Researcher: The target is a putative HTH-type transcriptional regulator from Rhodococcus, and the site is largely greasy helix and loop, edged with polar groups. How does a small binder cover that surface without burying polar atoms that have no partner?

The target sequence: MSQKTPSPAGRPDDGRKRRWAQHNADRRAQVIDAALAVLDRNDDPGGPVTAQQIADEAGIHRTGIYRYFEDKTDLDVAIQREICDRLQADLSRAVVLEGQARTAVHRVVDTYVRWAVAHPSWTRFAERAVPGATENPMADVIGRIAELIEFAVDGFLALVGAELDPDDQRLTGPWVAGLISGCMASVRAWEGQGPNSVALDQVVAFLSDTVWIQILGLASSRGITMPETPLEALFTDPESTTSR

The starting 73-residue minibinder: MEERLLEILGYADEKPRKQLKILIRKARRIKSNDDLSEEEIKKRKGYMFFGFIFIFILIYFEYNRRERERERE

Backbone model:
């Protein structure tokens, strides 16, 4: 929980509010964990996940779920958010400074494909549009990553004196969002092929190669050429300049 | 722009922060080095471009990991 500012003397109530909020958060988490377990056991990844199934898994009455969620929409968005959080945790382990930039793309694609195969119902549920929702957790994650990359691109170009015009700068974010979304859609379509689907390693190789080609295409259009040098060498000063 | 980059450094762990500072220094040397050929400048820009993007993605995921761990405490 976030750090609480100490109250002025004579105000004893902040600790009680935090404990009540923590109890409610714990109960919401129990329901969400139950929902993820139901999704993982579902033999039909595209099938509905009902409040009754979740209640049975959590060991509570169905109406008890709605003590912690406004409605089914609120529950579904909360489930999507937890799935996104777990995916990001897995992806964080794939983002390491090892090898060439191309290899980093491969590791990220590999991690996502394997995660989607391990949790096909989570993947489908996280990509679902929830009717009536004002939030879309997966779109929010993709949007934040796209905005960060656009900022980094703009910052780099400014550092090297190669700023783009404002319209081109603002296209980077939408382009990145489309690249990520398209890759995820390809994985979904591949999984939908069922027992005739291409082997996992072949899909990973194909998607990572085509993602890399698209990245190089955008970079080339902006006058950028990528050498195949391992990324970690970039972050080391020449050994003679980093003397100990 | 450099000031905004330094602000993001405040969110980064020590290692990614040092890495970003190295990239900024290398980028400045490209801008100010008259001895480099146009082809060499292009290659170095490309190499550093992807390194720059990568370090920002690292910082993003480190921040999210720390925020998730903080929420569980």
């Amino acid at each position: 929980m976030s750090q609480k500012t100490p109250s002025p003397a004579g105000r004893p109530d902040d600790g009680r509010k935090r404990r009540w909020a923590q109890h409610n958060a714990d109960r919401r988490a129990q329901v969400i964990d139950a929902a993820l377990a139901v999704l993982d056991r579902n033999d039909d990844p595209g099938g509905p996940v009902t409040a009754q199934q979740i209640a049975d898994e959590a060991g509570i009455h169905r109406t008890g779920i709605y003590r912690y969620f406004e409605d089914k929409t609120d529950l579904d968005v909360a489930i999507q958010r937890e799935i996104c959080d777990r995916l990001q945790a897995d992806l964080s382990r794939a983002v390491v400074l090892e090898g060439q930039a191309r290899t980093a793309v491969h590791r990220v694609v590999d991690t996502y494909v394997r995660w989607a195969v391990a949790h096909p119902s989570w993947t489908r549920f996280a990509e679902r549009a929830v009717p009536g929702a004002t939030e879309n957790p997966m779109a929010d994650v993709i949007g934040r990553i796209a905005e960060l990359i656009e900022f980094a691109v703009d910052g780099f170009l400014a550092l090297v004196g190669a700023e783009l015009d404002p319209d081109d700068q603002r296209l980077t974010g939408p382009w990145v969002a489309g690249l990520i979304s398209g890759c995820m859609a390809s994985v979904r379509a591949w999984e939908g092929q069922g027992p005739n689907s291409v082997a996992l390693d072949q899909v990973v190789a194909f998607l990572s190669d085509t993602v890399w080609i698209q990245i190089l295409g955008l970079a080339s259009s902006r006058g950028i050429t990528m050498p195949e040098t391992p990324l970690e060498a970039l972050f080391t000063d020449p050994e003679s300049t980093t003397s100990r | 722009m450099e000031e905004r980059l330094l602000e993001i450094l405040g969110y980064a762990d020590e290692k990614p922060r040092k890495q970003l500072k190295i990239l900024i220094r290398k980028a400045r040397r490209i801008k100010s080095n008259d001895d480099l050929s146009e082809e060499e400048i292009k290659k170095r820009k490309g190499y550093m471009f992807f390194g720059f993007i990568f370090i920002f993605i690292l910082i993003y995921f480190e921040y999210n990991r720390r925020e998730r761990e903080r929420e569980r405490e």

Modeller: Every structure and binding outcome here is an in silico prediction, not a measurement. The binder's third helix lies along the site, with the first two helping around target F151, L159 and F235. Edits are always to the binder, and any residue numbered above 73 belongs to the target.

Researcher: Does the variant with F54→L and N64→L enhance binding?

Modeller: No, predicted binding is essentially unaltered, so the starting design stays. F54 lies against target V95, V96, L97, A104 and L231, and leucine keeps only L97 and A104. L64 gives up a hydrogen bond to target Q88. Neither the ring nor that bond seems essential.

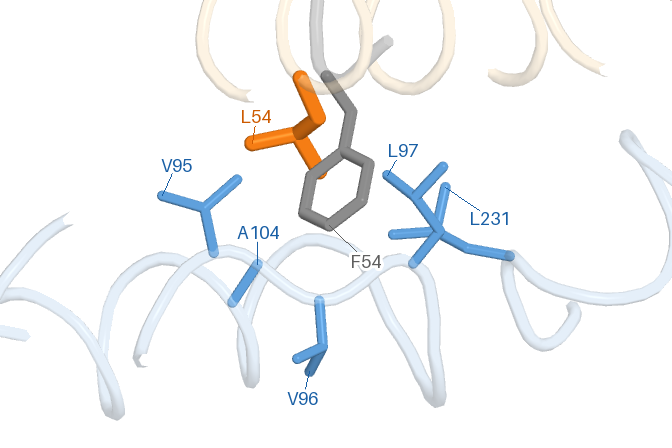
F54→L beside target V95, V96, L97, A104 and L231, with the old side chain gray, the new one orange and target residues blue. In every panel, a dashed line is a polar contact in that particular model; the text goes by what most predictions agree on, which may be fewer bonds.

Researcher: Is the variant with K26→I and Y47→F worse than the best design so far?

Modeller: Yes, it is predicted to be worse, and is dropped. K26 hydrogen-bonds to the target backbone at L234 and T236, and Y47 at P230 and L234. Neither new side chain can do so, although F47 still rests on P227 and T229. Those lost bonds may explain it, but the two edits can't be separated.

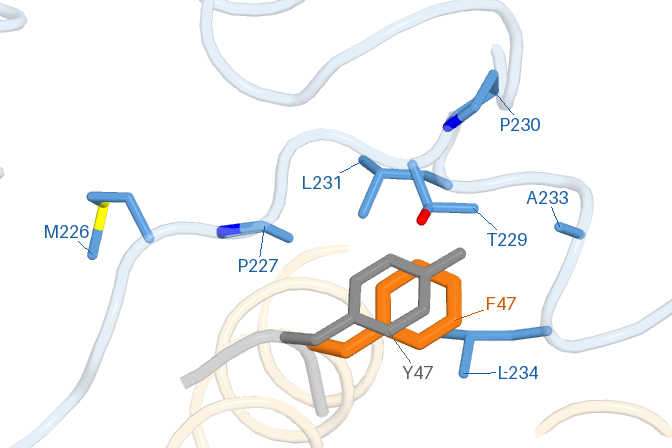
Y47→F near target P227, T229, P230 and L234.

Researcher: True or false: F54→I with N64→V would outperform the best design so far.

Modeller: True, it is predicted to, and both edits carry forward. I54 keeps only target L97, while V64 leans on Q88 instead of hydrogen-bonding to it. Since leucines at these positions only tie, side-chain shape may matter, but the contacts don't explain the gain.

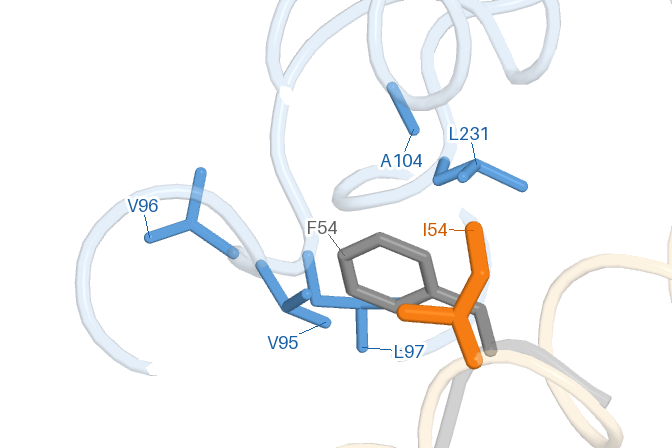
F54→I among target V95, V96, L97, A104 and L231.

Researcher: Following G51→A and F56→M, how does the binder compare?

Modeller: It is predicted to bind better, and both edits stay. A51, like the glycine, only grazes target L97, L231 and L234, now also brushing F235. M56 keeps F151 and A152 but leaves L148. Alanine generally steadies a helix and methionine adapts to its surroundings, so either could help. The gain comes despite binder K26 losing its bond to L234.

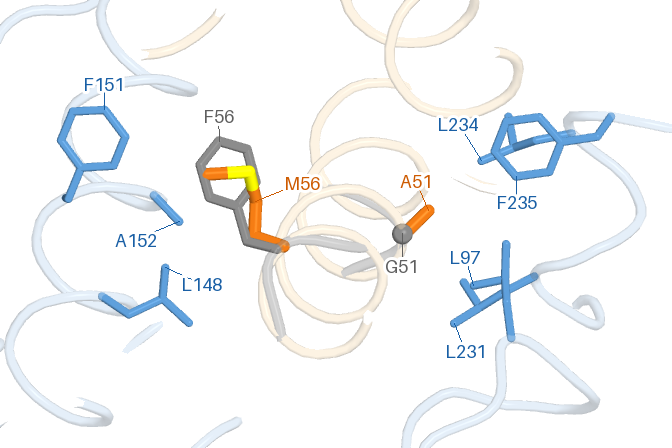
G51→A and F56→M with target L97, L148, F151, A152, L231 and L234.

Researcher: What's the likely effect of R29→G and A51→Q?

Modeller: Likely no real change in predicted binding, so neither is kept. R29 only skims target T242, leaving glycine little to lose. Q51 settles against L97, L231, L234 and F235 and hydrogen-bonds to the L231 backbone, yet the pair gains nothing.

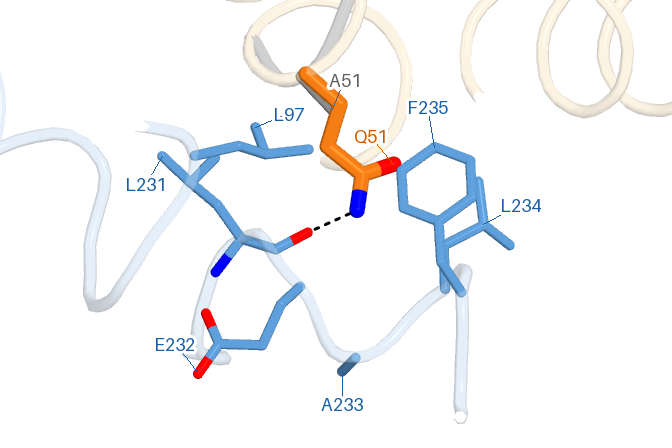
A51→Q beside target L97, L231, L234 and F235.

Researcher: Do K42→R and I53→V enhance binding?

Modeller: No, the prediction is about level, and the design stays as it is. Lysine and arginine both make only glancing contact near target T225. The shorter V53 draws back from A152 and V153, at no evident net cost.

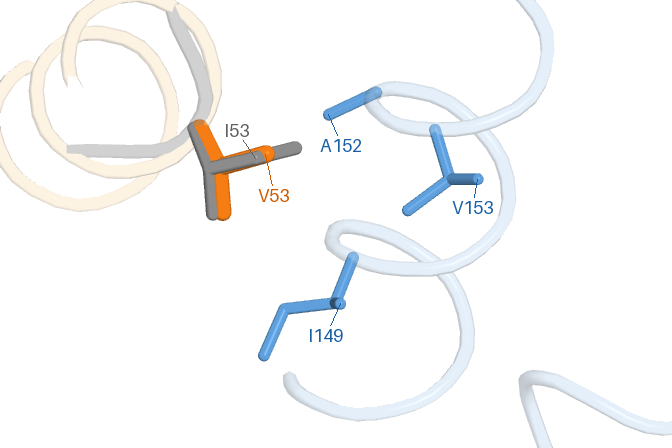
I53→V near target I149, A152 and V153.

Researcher: Is the variant with L5→W and A27→P worse?

Modeller: Yes, far worse by prediction, and it is discarded. L5 bridges target F151 and L159, whereas tryptophan leaves L159 for E147 and L148, and binder I8 comes off F151. P27 still touches L159, but proline lacks the backbone NH that a helix needs. Bulk, a strained second helix or both could be responsible.

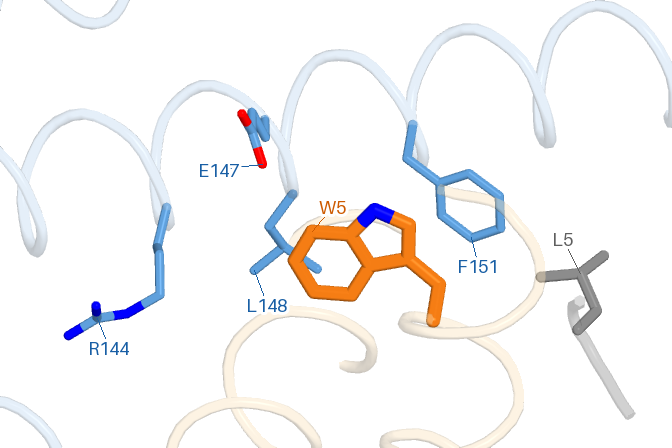
L5→W near target E147, L148 and F151, with the old binder laid onto the new pose.

Researcher: True or false: I8→F with K42→R would outperform the best design so far.

Modeller: True, according to the prediction, and both are adopted. I8 reaches only target F151, while the larger ring also covers L148, extending the nonpolar contact. R42 stays marginal at G223 and T225. That makes F8 the more plausible contributor, though no variant isolates it.

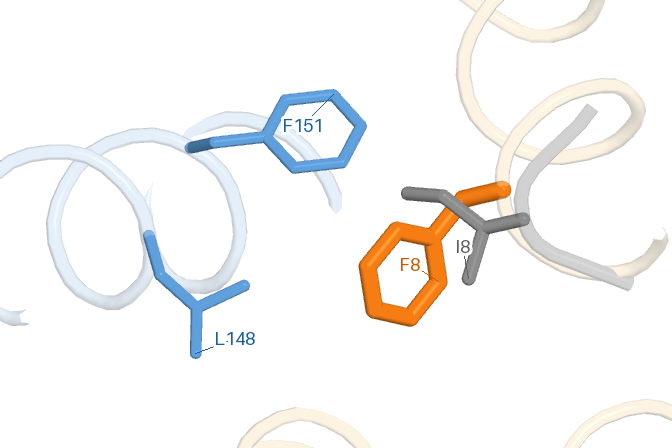
I8→F beside target L148 and F151.

Researcher: Following F52→I and Y60→F, how does the binder compare?

Modeller: It is predicted to bind far worse, so both are set aside. F52 spreads across target A152, G155, F156 and L159, where tiny side chains plausibly leave room for a ring. Isoleucine only grazes F156 and L159, and neighboring binder I53 loses its hold. F60 adds R144 and I145 to its L148 contact, which doesn't rescue the pair.

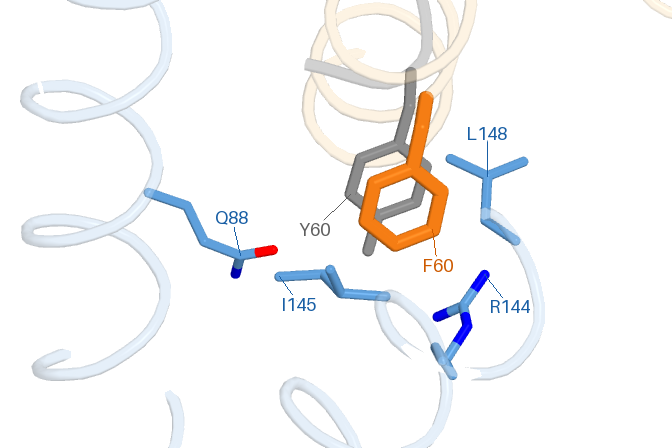
Y60→F near target R144, I145 and L148.

Researcher: What's the likely effect of M1→F and I24→H?

Modeller: Likely a large loss in predicted binding, and neither is kept. F1 retains target F151 and G155 but not D154. H24 puts a polar ring against the greasy L159. Binder L5 also loses L159 and F8 loses F151, suggesting that the first helix is unsettled.

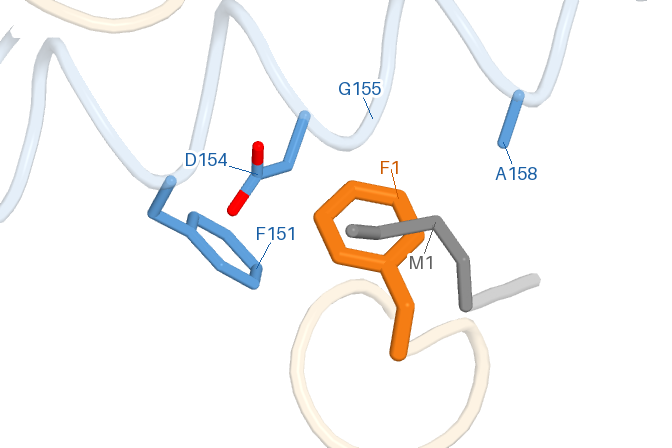
M1→F beside target F151, D154 and G155.

Researcher: Does the variant with R42→T and F50→Y enhance binding?

Modeller: No, computed binding barely moves, so the design is unchanged. T42 sits more closely on target T225. Y50 keeps A101, W212, P227 and L231, trading I215 and M226 for I224. This pocket appears to tolerate either ring.

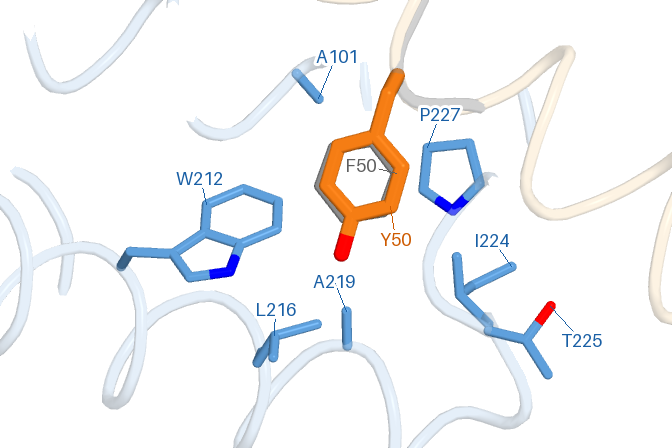
F50→Y among target A101, W212, I224 and P227.

Researcher: Is the variant with K31→R and F49→W worse?

Modeller: Yes, it is expected to bind worse, and is dropped. Position 31 only skims the area around target V160 either way. W49 keeps V153, F156 and I224 and adds L218, A219 and M226, but binder F50 loses I215 and P227, and I53 loses A152. The bigger ring may gain contact at its neighbors' expense.

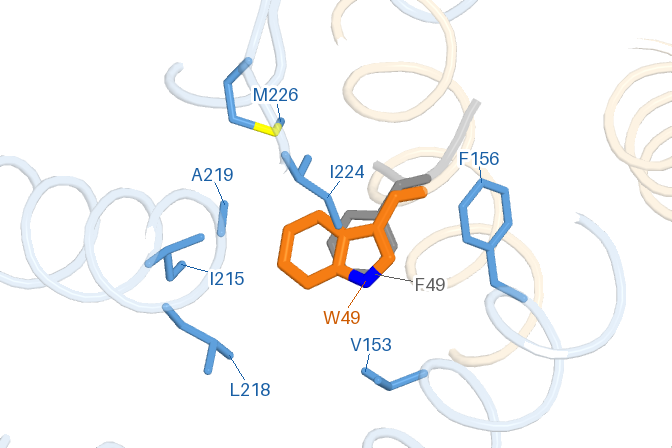
F49→W among target V153, F156, L218, A219, I224 and M226.

Researcher: True or false: K26→R with F61→Y would outperform the best design so far.

Modeller: False, the two are predicted to tie, and neither edit stays. R26 restores a hydrogen bond to the target's L234 backbone. Y61 keeps Q88 and S92 but swaps L91 and V95 for I145. The changes may cancel, or both may matter little.

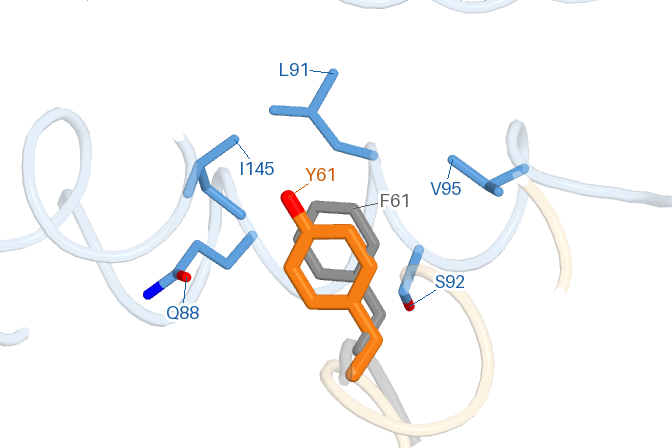
F61→Y near target Q88, L91, S92, V95 and I145.

Researcher: Following R25→W and A51→S, how does the binder compare?

Modeller: It is predicted to bind comparably, so nothing is carried forward. R25 brushes target S243 and W25 brushes E239, both in the target's tail. S51 is as lightly engaged with L97, L231 and L234 as alanine. With glutamine also accepted, position 51 looks permissive.

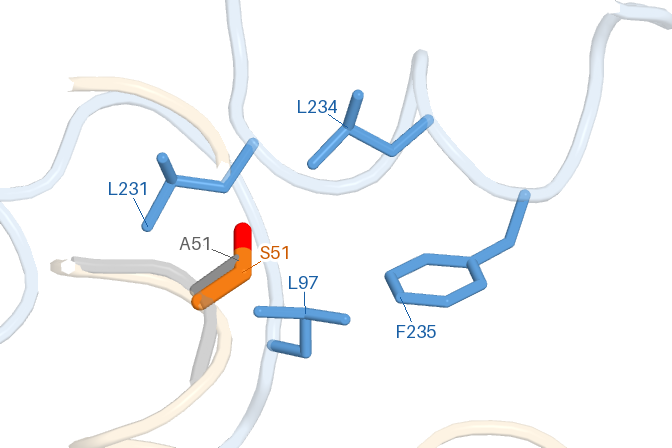
A51→S beside target L97, L231, L234 and F235.

Researcher: What's the likely effect of L5→T and F52→M?

Modeller: Likely a large drop in predicted binding, and both are rejected. The short, polar T5 leaves target L159 and scarcely reaches F151, which binder M1 and F8 lose too. M52 keeps A152 and F156 but not G155 or L159. Both edits therefore uncover the same nonpolar patch, a plausible cause.

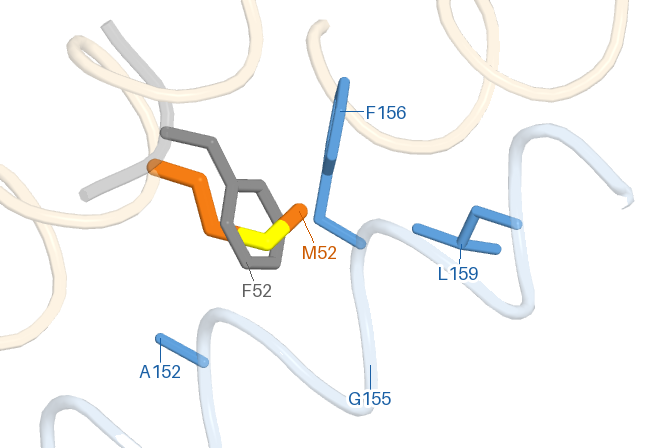
F52→M near target A152, G155, F156 and L159.

Researcher: Do A27→Q and L58→M enhance binding?

Modeller: No, they reduce predicted binding and aren't kept. Q27 adds target V160 to its L159 contact, and M58 adds V96 to V95. However, binder L5 loses L159, while I30 and K45 lose V160. The longer, polar glutamine may crowd that patch, though methionine could share the blame.

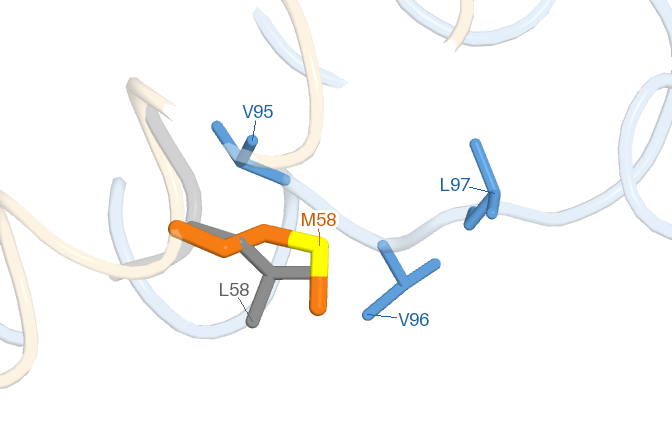
L58→M beside target V95, V96 and L97.

Researcher: Is the variant with F49→M and F52→L worse?

Modeller: Yes, it is predicted to be worse, and is set aside. M49 keeps target V153, F156 and I224 and adds L157. L52 loses G155 and L159, as methionine does there. Every replacement of F52 accompanies a loss, which suggests that its ring matters, although each comes with a second edit.

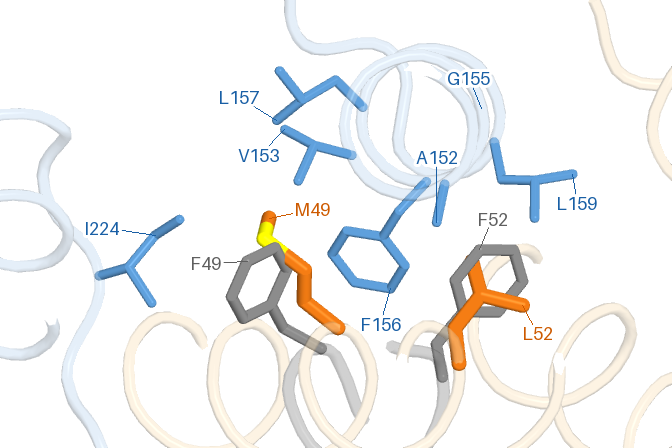
F49→M and F52→L among target A152, V153, G155, F156, L159 and I224.

Researcher: Which design comes out best overall?

Modeller: The one carrying I8→F, K42→R, G51→A, F54→I, F56→M and N64→V. It is predicted to bind far better than the start, and its modelled interface is confident.

Its sequence: MEERLLEFLGYADEKPRKQLKILIRKARRIKSNDDLSEEEIRKRKGYMFFAFIIIMILIYFEYVRRERERERE

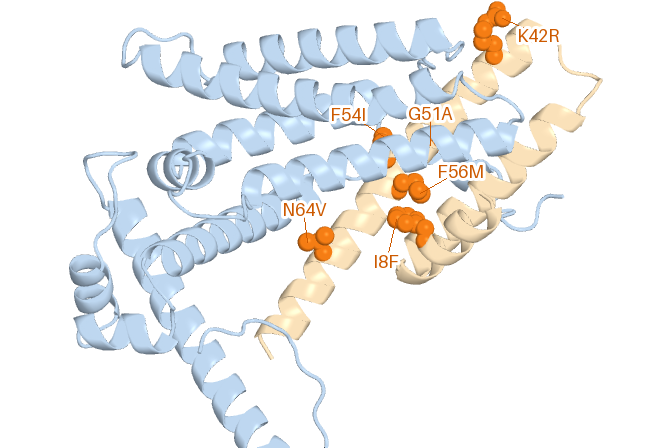
The final complex, with the target pale blue, the binder pale orange and side chains that differ from the start as orange spheres.

Researcher: So what does this target want from a binder?

Modeller: The predictions favor close nonpolar cover of the target helix from L148 to V160. That means methionine at binder position 1, leucine at 5, phenylalanine at 8, 49 and 52, methionine at 56, and the nonpolar I24 and A27 against target L159. An aromatic at 50 fills the pocket by target W212, another at 61 lies by Q88 and S92, and Y47 supplies a hydrogen bond to the P230 backbone. The branched I54 and V64 are favored as a pair, while positions 25, 29, 42 and 51 look tolerant.

The predictions disfavor variants that remove the ring at 52, put tryptophan at 5 or 49, place proline at 27, bring polar side chains to 5, 24 or 27, or strip hydrogen bonding from 26 and 47 together. Because the edits come in pairs, these single-position preferences remain inferences. Extra contact by one side chain is a poor guide when its neighbors lose theirs.